# Mutating a nanobody against a Serratia ANR family transcriptional regulator

The target, an ANR family transcriptional regulator from Serratia: MKNIPYSEATQRAIQHEKAEEFGQAATFWRIAESFAVKPVNQDWAATRAELCEKRHSLTERRALLQESASERAKEAAKTKAKKKMAEALQSHMNKSTSEEA

The starting nanobody, numbered sequentially rather than by an antibody scheme: QVQLQESGGGLVQPGGSLTLSCAASGYTSSIYVVGWFRQAPGKENEGVAAISIRDGITTYADSVKGRFTISRDNAKDTVYLRMNSLKPEDTAIYYCASLSRIRRRGRRTKYWGQGTQVTVSS

Here is the predicted structure of the unmutated complex.
Amino acid sequence: MKNIPYSEATQRAIQHEKAEEFGQAATFWRIAESFAVKPVNQDWAATRAELCEKRHSLTERRALLQESASERAKEAAKTKAKKKMAEALQSHMNKSTSEEA
Amino acid sequence: QVQLQESGGGLVQPGGSLTLSCAASGYTSSIYVVGWFRQAPGKENEGVAAISIRDGITTYADSVKGRFTISRDNAKDTVYLRMNSLKPEDTAIYYCASLSRIRRRGRRTKYWGQGTQVTVSS
Repeated sequence: MKNIPYSEATQRAIQHEKAEEFGQAATFWRIAESFAVKPVNQDWAATRAELCEKRHSLTERRALLQESASERAKEAAKTKAKKKMAEALQSHMNKSTSEEA
Repeated sequence: QVQLQESGGGLVQPGGSLTLSCAASGYTSSIYVVGWFRQAPGKENEGVAAISIRDGITTYADSVKGRFTISRDNAKDTVYLRMNSLKPEDTAIYYCASLSRIRRRGRRTKYWGQGTQVTVSS
């Protein structure tokens, strides 16, 4: 016997997994879980949903960490540029003082 | 705990339309998915349509694609099933069910409404 909505949801979930769209894959696995008639199918869909949710969470966490690191790198570069400018100005002033002496 | 209340069923002629409602109450923040199921006399329960609460993604049984539309009203914790071009084969008791974050014995819990009768007959 067919449960066409379950099969359709699993097929769409698999398509999203292959495309590494784990948030959407998890959604379709949860839909499959909700349509599942047999307990084994419900458990399988639930397991796949949890795996996809974890992969989605890791992807978002990695993106946030990269954004944070990028922002720290921009601030460090700005600070380094200010320090180089301050050092160049101080060196110019020291050089001017020495030449008068 | 989640409670579901269906409404909107009735008698309609072939080719007609009905809209079913599924109003959720209780711990509605736990709901992942709301689905519509139906059971015709002498037949097994079949899934008809579902909607993901978080992102609004929908899916449908092949037998109802293009005729039925599932939607939600987040403000009222209500999911709708708009049924157009109804056929005698659509005659059934329609149930809404929710898949909840709440677990019992390691499995996510499904909460069911009491059902509403849809009869398509001349």

Every structure and binding outcome here is a computed prediction, not a measurement.

## A50Y/R107K

The binder's A50, in CDR2, rests against target F35. Its R107, in CDR3, contacts target P39 and Q42 and forms a salt bridge with D43. The variant ranks far worse, and the model cannot place it reliably. Tyrosine may be too bulky here, but either mutation could be responsible.

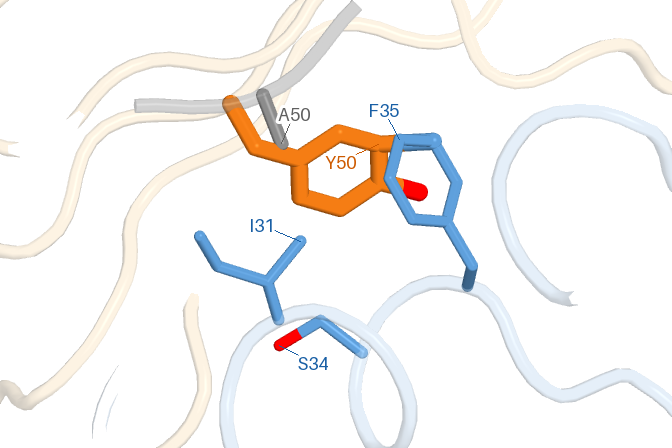
A50Y near target I31, S34 and F35, with the old side chain gray, the new one orange and target residues blue. These views use one predicted model apiece and draw its polar contacts as dashes; the text follows the consensus of the predictions, so the two can differ.

## T59D

T59 in CDR2 lies against target I31 and F35. With aspartate, the nanobody is predicted to bind far better and becomes the incumbent. D59 contacts target F28 and I31 and pairs with R12, a charge match that probably helps. Elsewhere, binder R108 gains a salt bridge to target E50, while binder K110 loses its hydrogen bond to target E33's backbone.

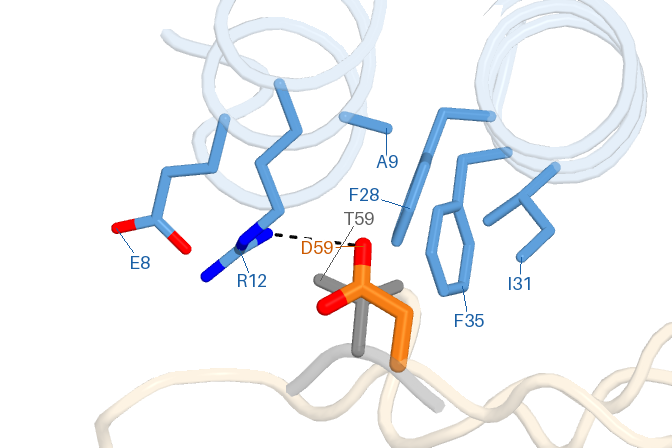
T59D among target E8, A9, R12, F28, I31 and F35.

## D55N/D59T

In CDR2, D55 hydrogen-bonds to target T27, and D59 pairs with target R12. The modelled interface deteriorates sharply. N55 holds no stable contact and T59 only grazes target F28, so either lost polar interaction could matter.

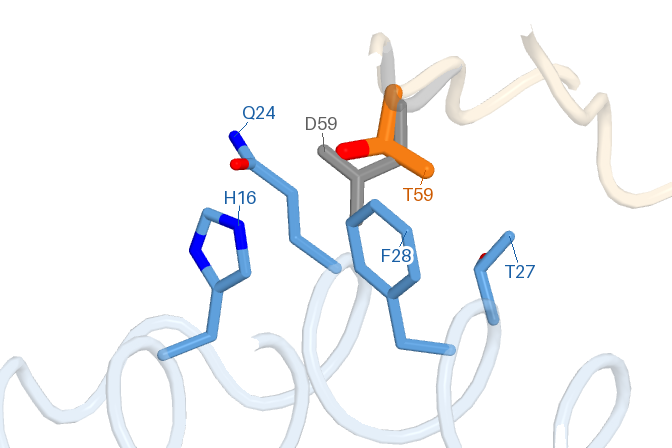
D59T near target H16, Q24, T27 and F28, with the old binder overlaid on the new pose.

## G35V

G35 in CDR1 just brushes target S34. This variant is less likely to bind, by the model. Valine does settle against S34, so the contacts leave the decline unexplained.

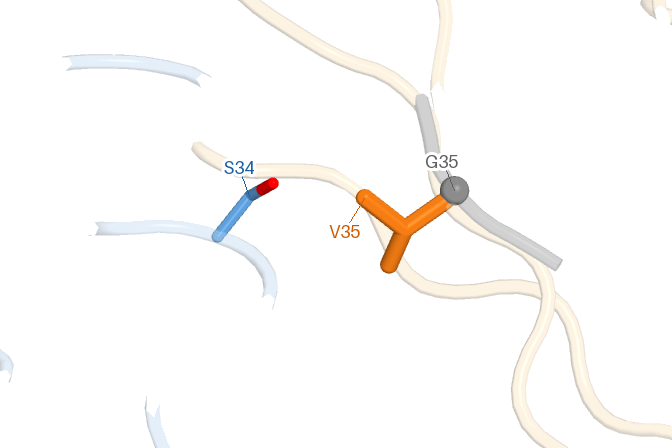
G35V beside target S34.

## R54S/D55R

CDR2's R54 hardly reaches target E53, while its neighbor D55 bonds to target T27. The pair ranks worse. S54 has no lasting contact, but R55 keeps the hydrogen bond and also touches target G23. That bond alone seems insufficient, though the contacts reveal no clear cause.

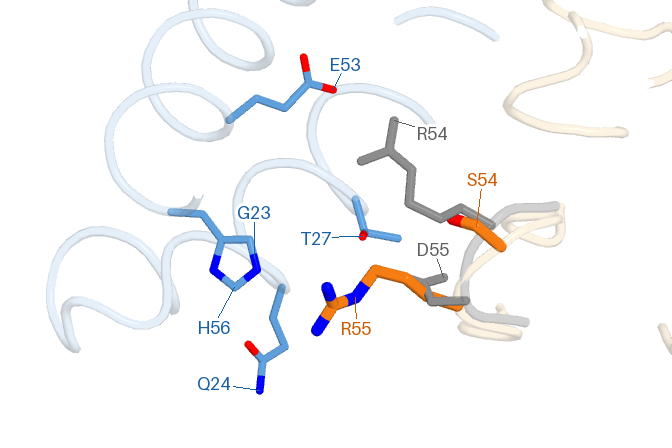
R54S/D55R near target G23, Q24, T27, E53 and H56.

## K110I

K110 in CDR3 lies on target S34 and hydrogen-bonds to the backbone of S34 and A36. Predicted binding is far worse, with no dependable pose. Isoleucine's side chain cannot donate hydrogen bonds, which likely removes an anchor.

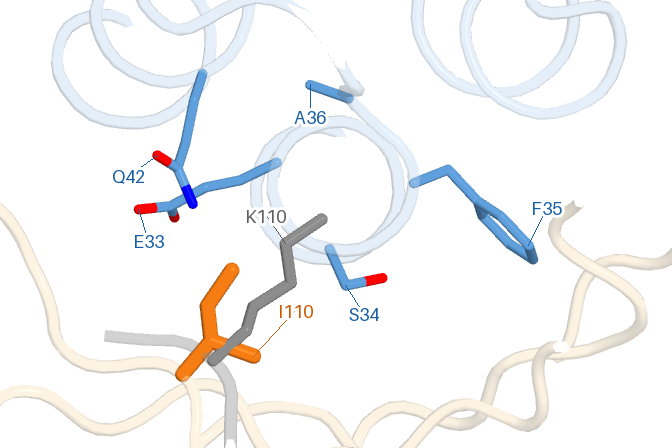
K110I near target E33, S34, F35, A36 and Q42.

## D55E/R108E

Binder D55 bonds to target T27. CDR3's R108 sits near target R30, pairs with E50 and makes a backbone hydrogen bond with Q42. The variant ranks far worse and its placement is uncertain. E108 might repel target E50, although the longer acid at position 55 could also interfere.

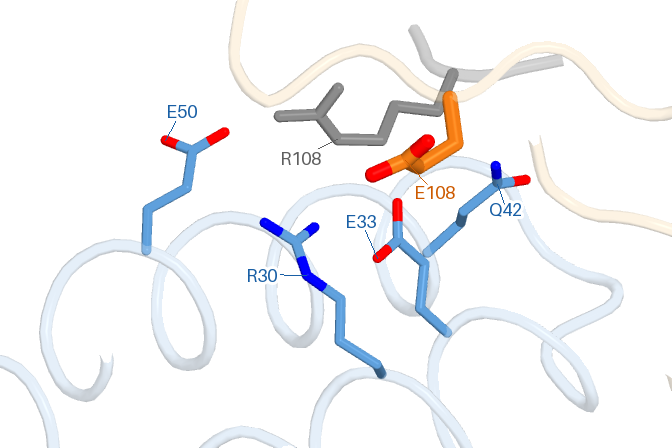
R108E near target R30, E33, Q42 and E50, with the variant overlaid on the earlier pose.

## L99V

L99 in CDR3 leans on target E33 and S34. The model finds the variant far less likely to bind. Valine keeps those contacts, but binder R107 leaves target P39 and Q42, and binder R108 loses its backbone bond to Q42. The shorter, beta-branched side chain may reshape the loop.

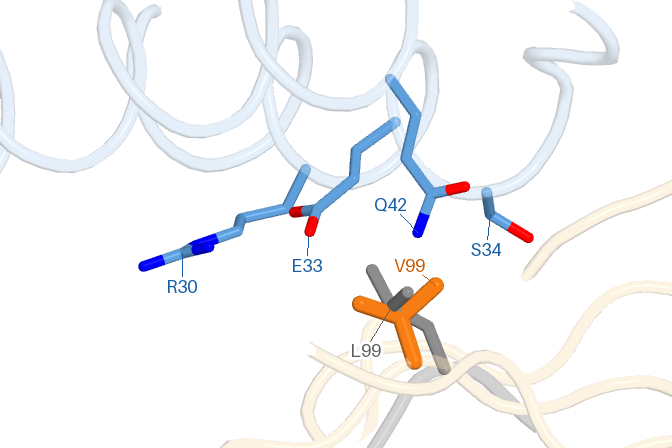
L99V near target R30, E33, S34 and Q42.

## D55Q/R107Q

Binder D55 engages target T27, and binder R107 spans target P39, Q42 and D43. The modelled interface deteriorates badly. Q55 merely skims T27, Q107 finds no stable partner, and binder R108 loses its backbone bond to Q42. Both loops appear to loosen.

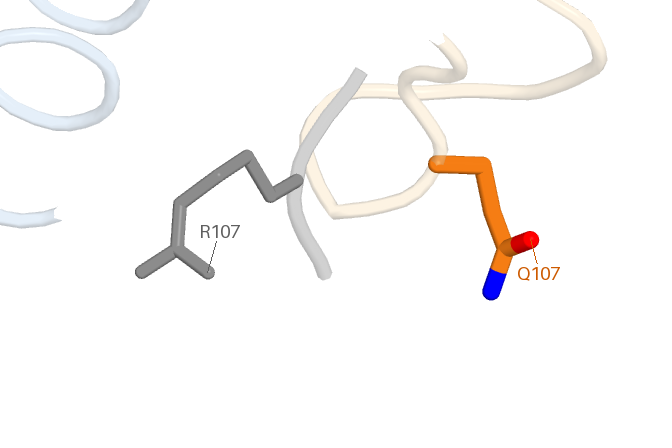
R107Q with the old binder overlaid on the new pose and no target residue close enough to draw.

## D59G/R107L

Binder D59 and R107 form salt bridges with target R12 and D43, respectively. This variant is predicted to bind far worse, and no trustworthy pose emerges. Neither replacement is charged, and glycine may add flexibility, but the effects cannot be separated.

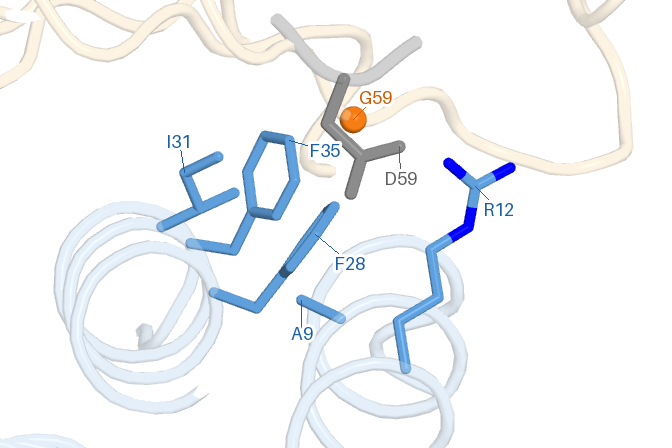
D59G near target A9, R12, F28, I31 and F35.

## I57V

I57 in CDR2 covers target T27 and F28. The ranking is essentially unchanged, and the incumbent stays. Valine reaches the same residues, suggesting that isoleucine's extra carbon is dispensable.

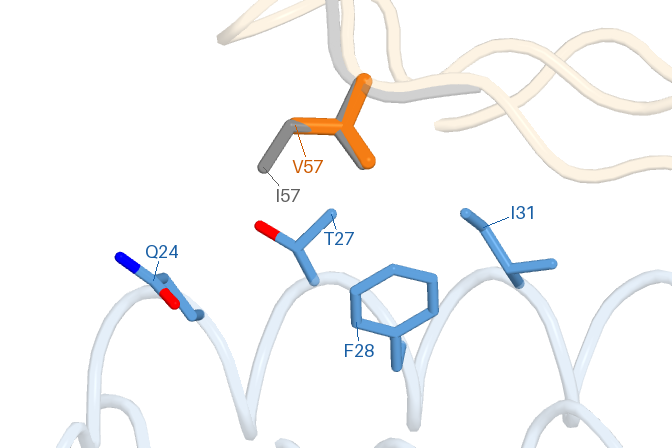
I57V near target Q24, T27, F28 and I31.

## Y32R/L99G

CDR1's Y32 rests on target R30, and CDR3's L99 on target E33 and S34. The combination ranks far worse, without a reliable pose. Given the L99V result, losing leucine is a plausible cause, though this variant does not isolate it.

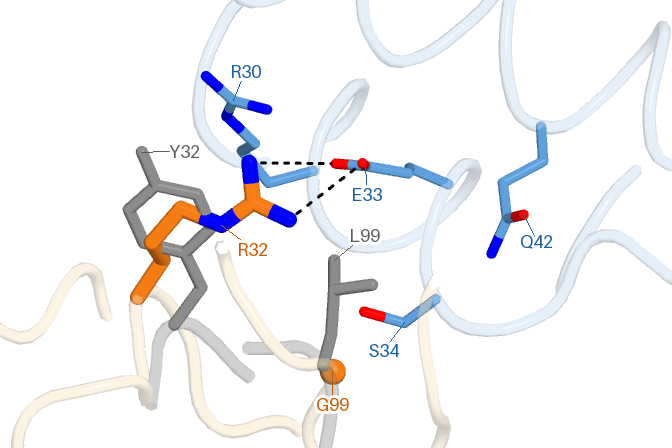
Y32R/L99G near target R30, E33, S34 and Q42.

## V33A

V33 in CDR1 nestles against target R30 and S34. By the model, binding becomes far less likely. Alanine scarcely reaches either residue, and binder R107 slips off target P39. Valine's bulk probably helps seat the nanobody on this helix.

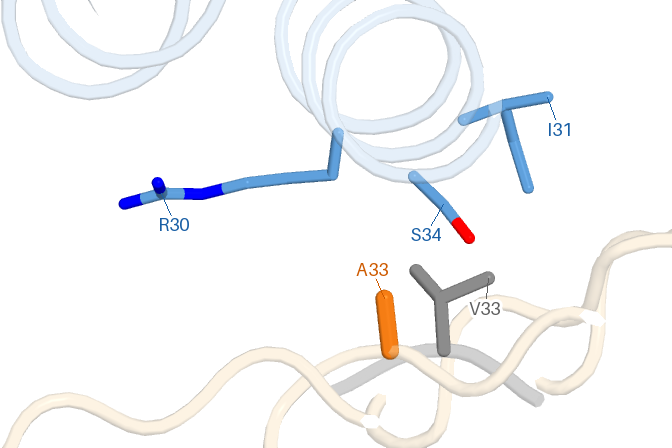
V33A near target R30, I31 and S34.

## T58S/L99F

CDR2's T58 grazes target F28, while binder L99 contacts target E33 and S34. The modelled interface deteriorates greatly. S58 brushes target F28 and I31, and F99 extends to target Q42, against which binder R107 no longer rests. Binder D59 also nears the like-charged target E8. Crowding or repulsion could contribute.

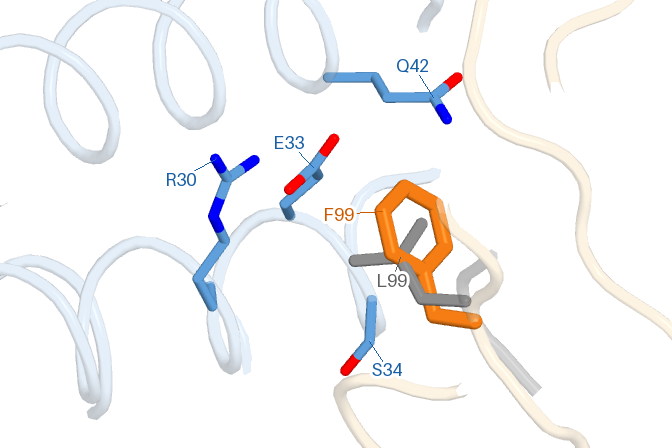
L99F near target R30, E33, S34 and Q42.

## D59S/R108Y

Binder D59 pairs with target R12. Binder R108 bonds to target Q42 and E50 but lies near the positive R30. The variant ranks better and becomes the incumbent. S59 contacts target I31, while Y108 and binder L99 settle against R30. Trading repulsion for aromatic packing may outweigh the lost salt bridges, including binder R103's to E50, but neither mutation can be credited alone.

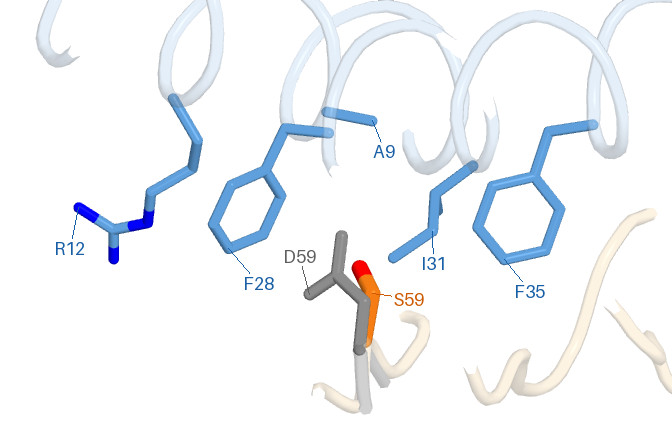
D59S near target A9, R12, F28, I31 and F35.

## Y32R/G35V

In CDR1, Y32 lies on target R30 and G35 lightly touches target S34. The pair is predicted to bind better, and both mutations carry forward. R32 stays against R30 despite their like charges and gains a salt bridge to target E53. V35 contacts target S34 and F35. Since G35V alone ranked worse earlier, the gain may come from the new bridge or from valine fitting its changed surroundings.

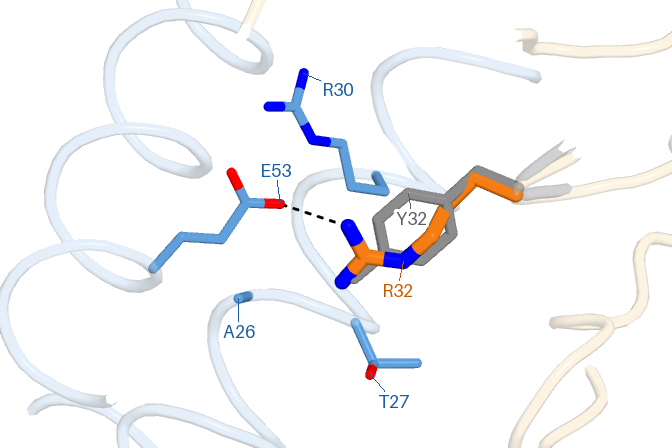
Y32R near target A26, T27, R30 and E53.

## S59I

Binder S59 now only skims target I31 and F35. Predicted binding stays about level, so serine remains. Isoleucine spreads across target P5, E8, A9, F28, I31 and F35, and binder I57 also reaches I31. Why this broader contact brings no gain is unclear.

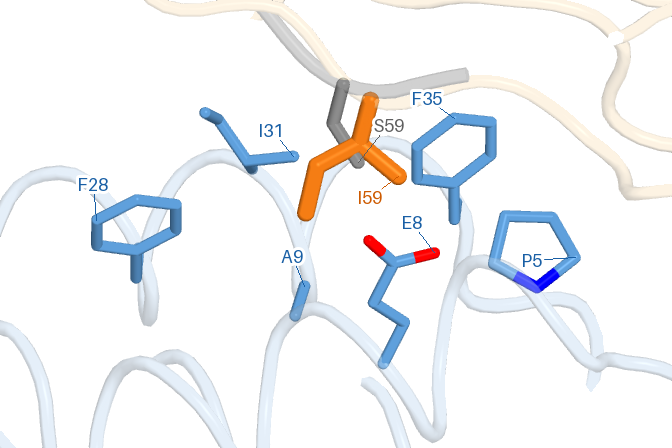
S59I among target P5, E8, A9, F28, I31 and F35.

## S52N

S52 in CDR2 makes glancing contact with target T27. The variant ranks worse. Asparagine sits more closely against T27, perhaps burying a polar amide without a compensating hydrogen bond.

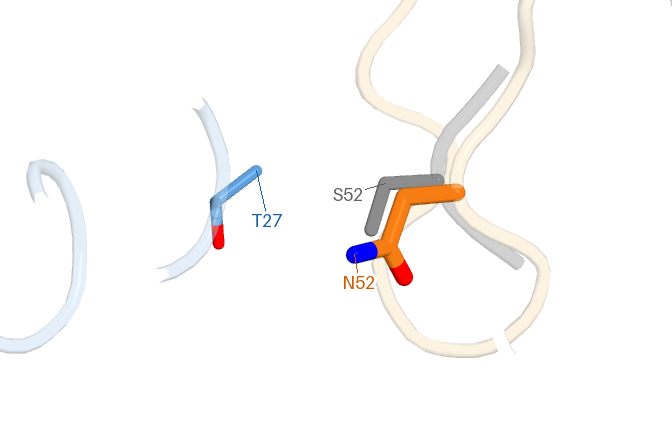
S52N beside target T27.

## The final design: Y32R/G35V/T59S/R108Y

The best design ranks far better than the start and has a confidently predicted interface: QVQLQESGGGLVQPGGSLTLSCAASGYTSSIRVVVWFRQAPGKENEGVAAISIRDGITSYADSVKGRFTISRDNAKDTVYLRMNSLKPEDTAIYYCASLSRIRRRGRYTKYWGQGTQVTVSS

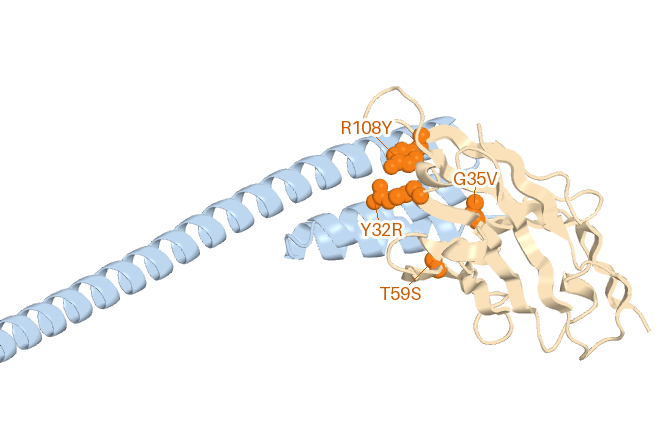
The final complex, with the target pale blue, the binder pale orange and side chains that differ from the start as orange spheres.

## What this target wants

The predictions favor well-sized hydrophobic side chains along the target helix from T27 to F35. On the binder, that means valine at 33, leucine at 99 and isoleucine or valine at 57, with F37 and the small A50 against target F35.

Around that core, they favor keeping binder D55 bonded to target T27 and binder K110 bonded to the backbone of target S34 and A36. They also favor an aromatic at binder 108 against target R30 and an arginine at binder 32 reaching target E53, although each arrived with a second mutation. Binder position 59 depends on context: aspartate far outranks threonine initially, while serine and isoleucine serve about equally later.

The model argues against shrinking binder V33, resizing L99, making K110 hydrophobic or enlarging S52 to asparagine. Every variant replacing binder D55 or R107 also ranks worse, always alongside another mutation. Added contact alone is no assurance of better predicted binding.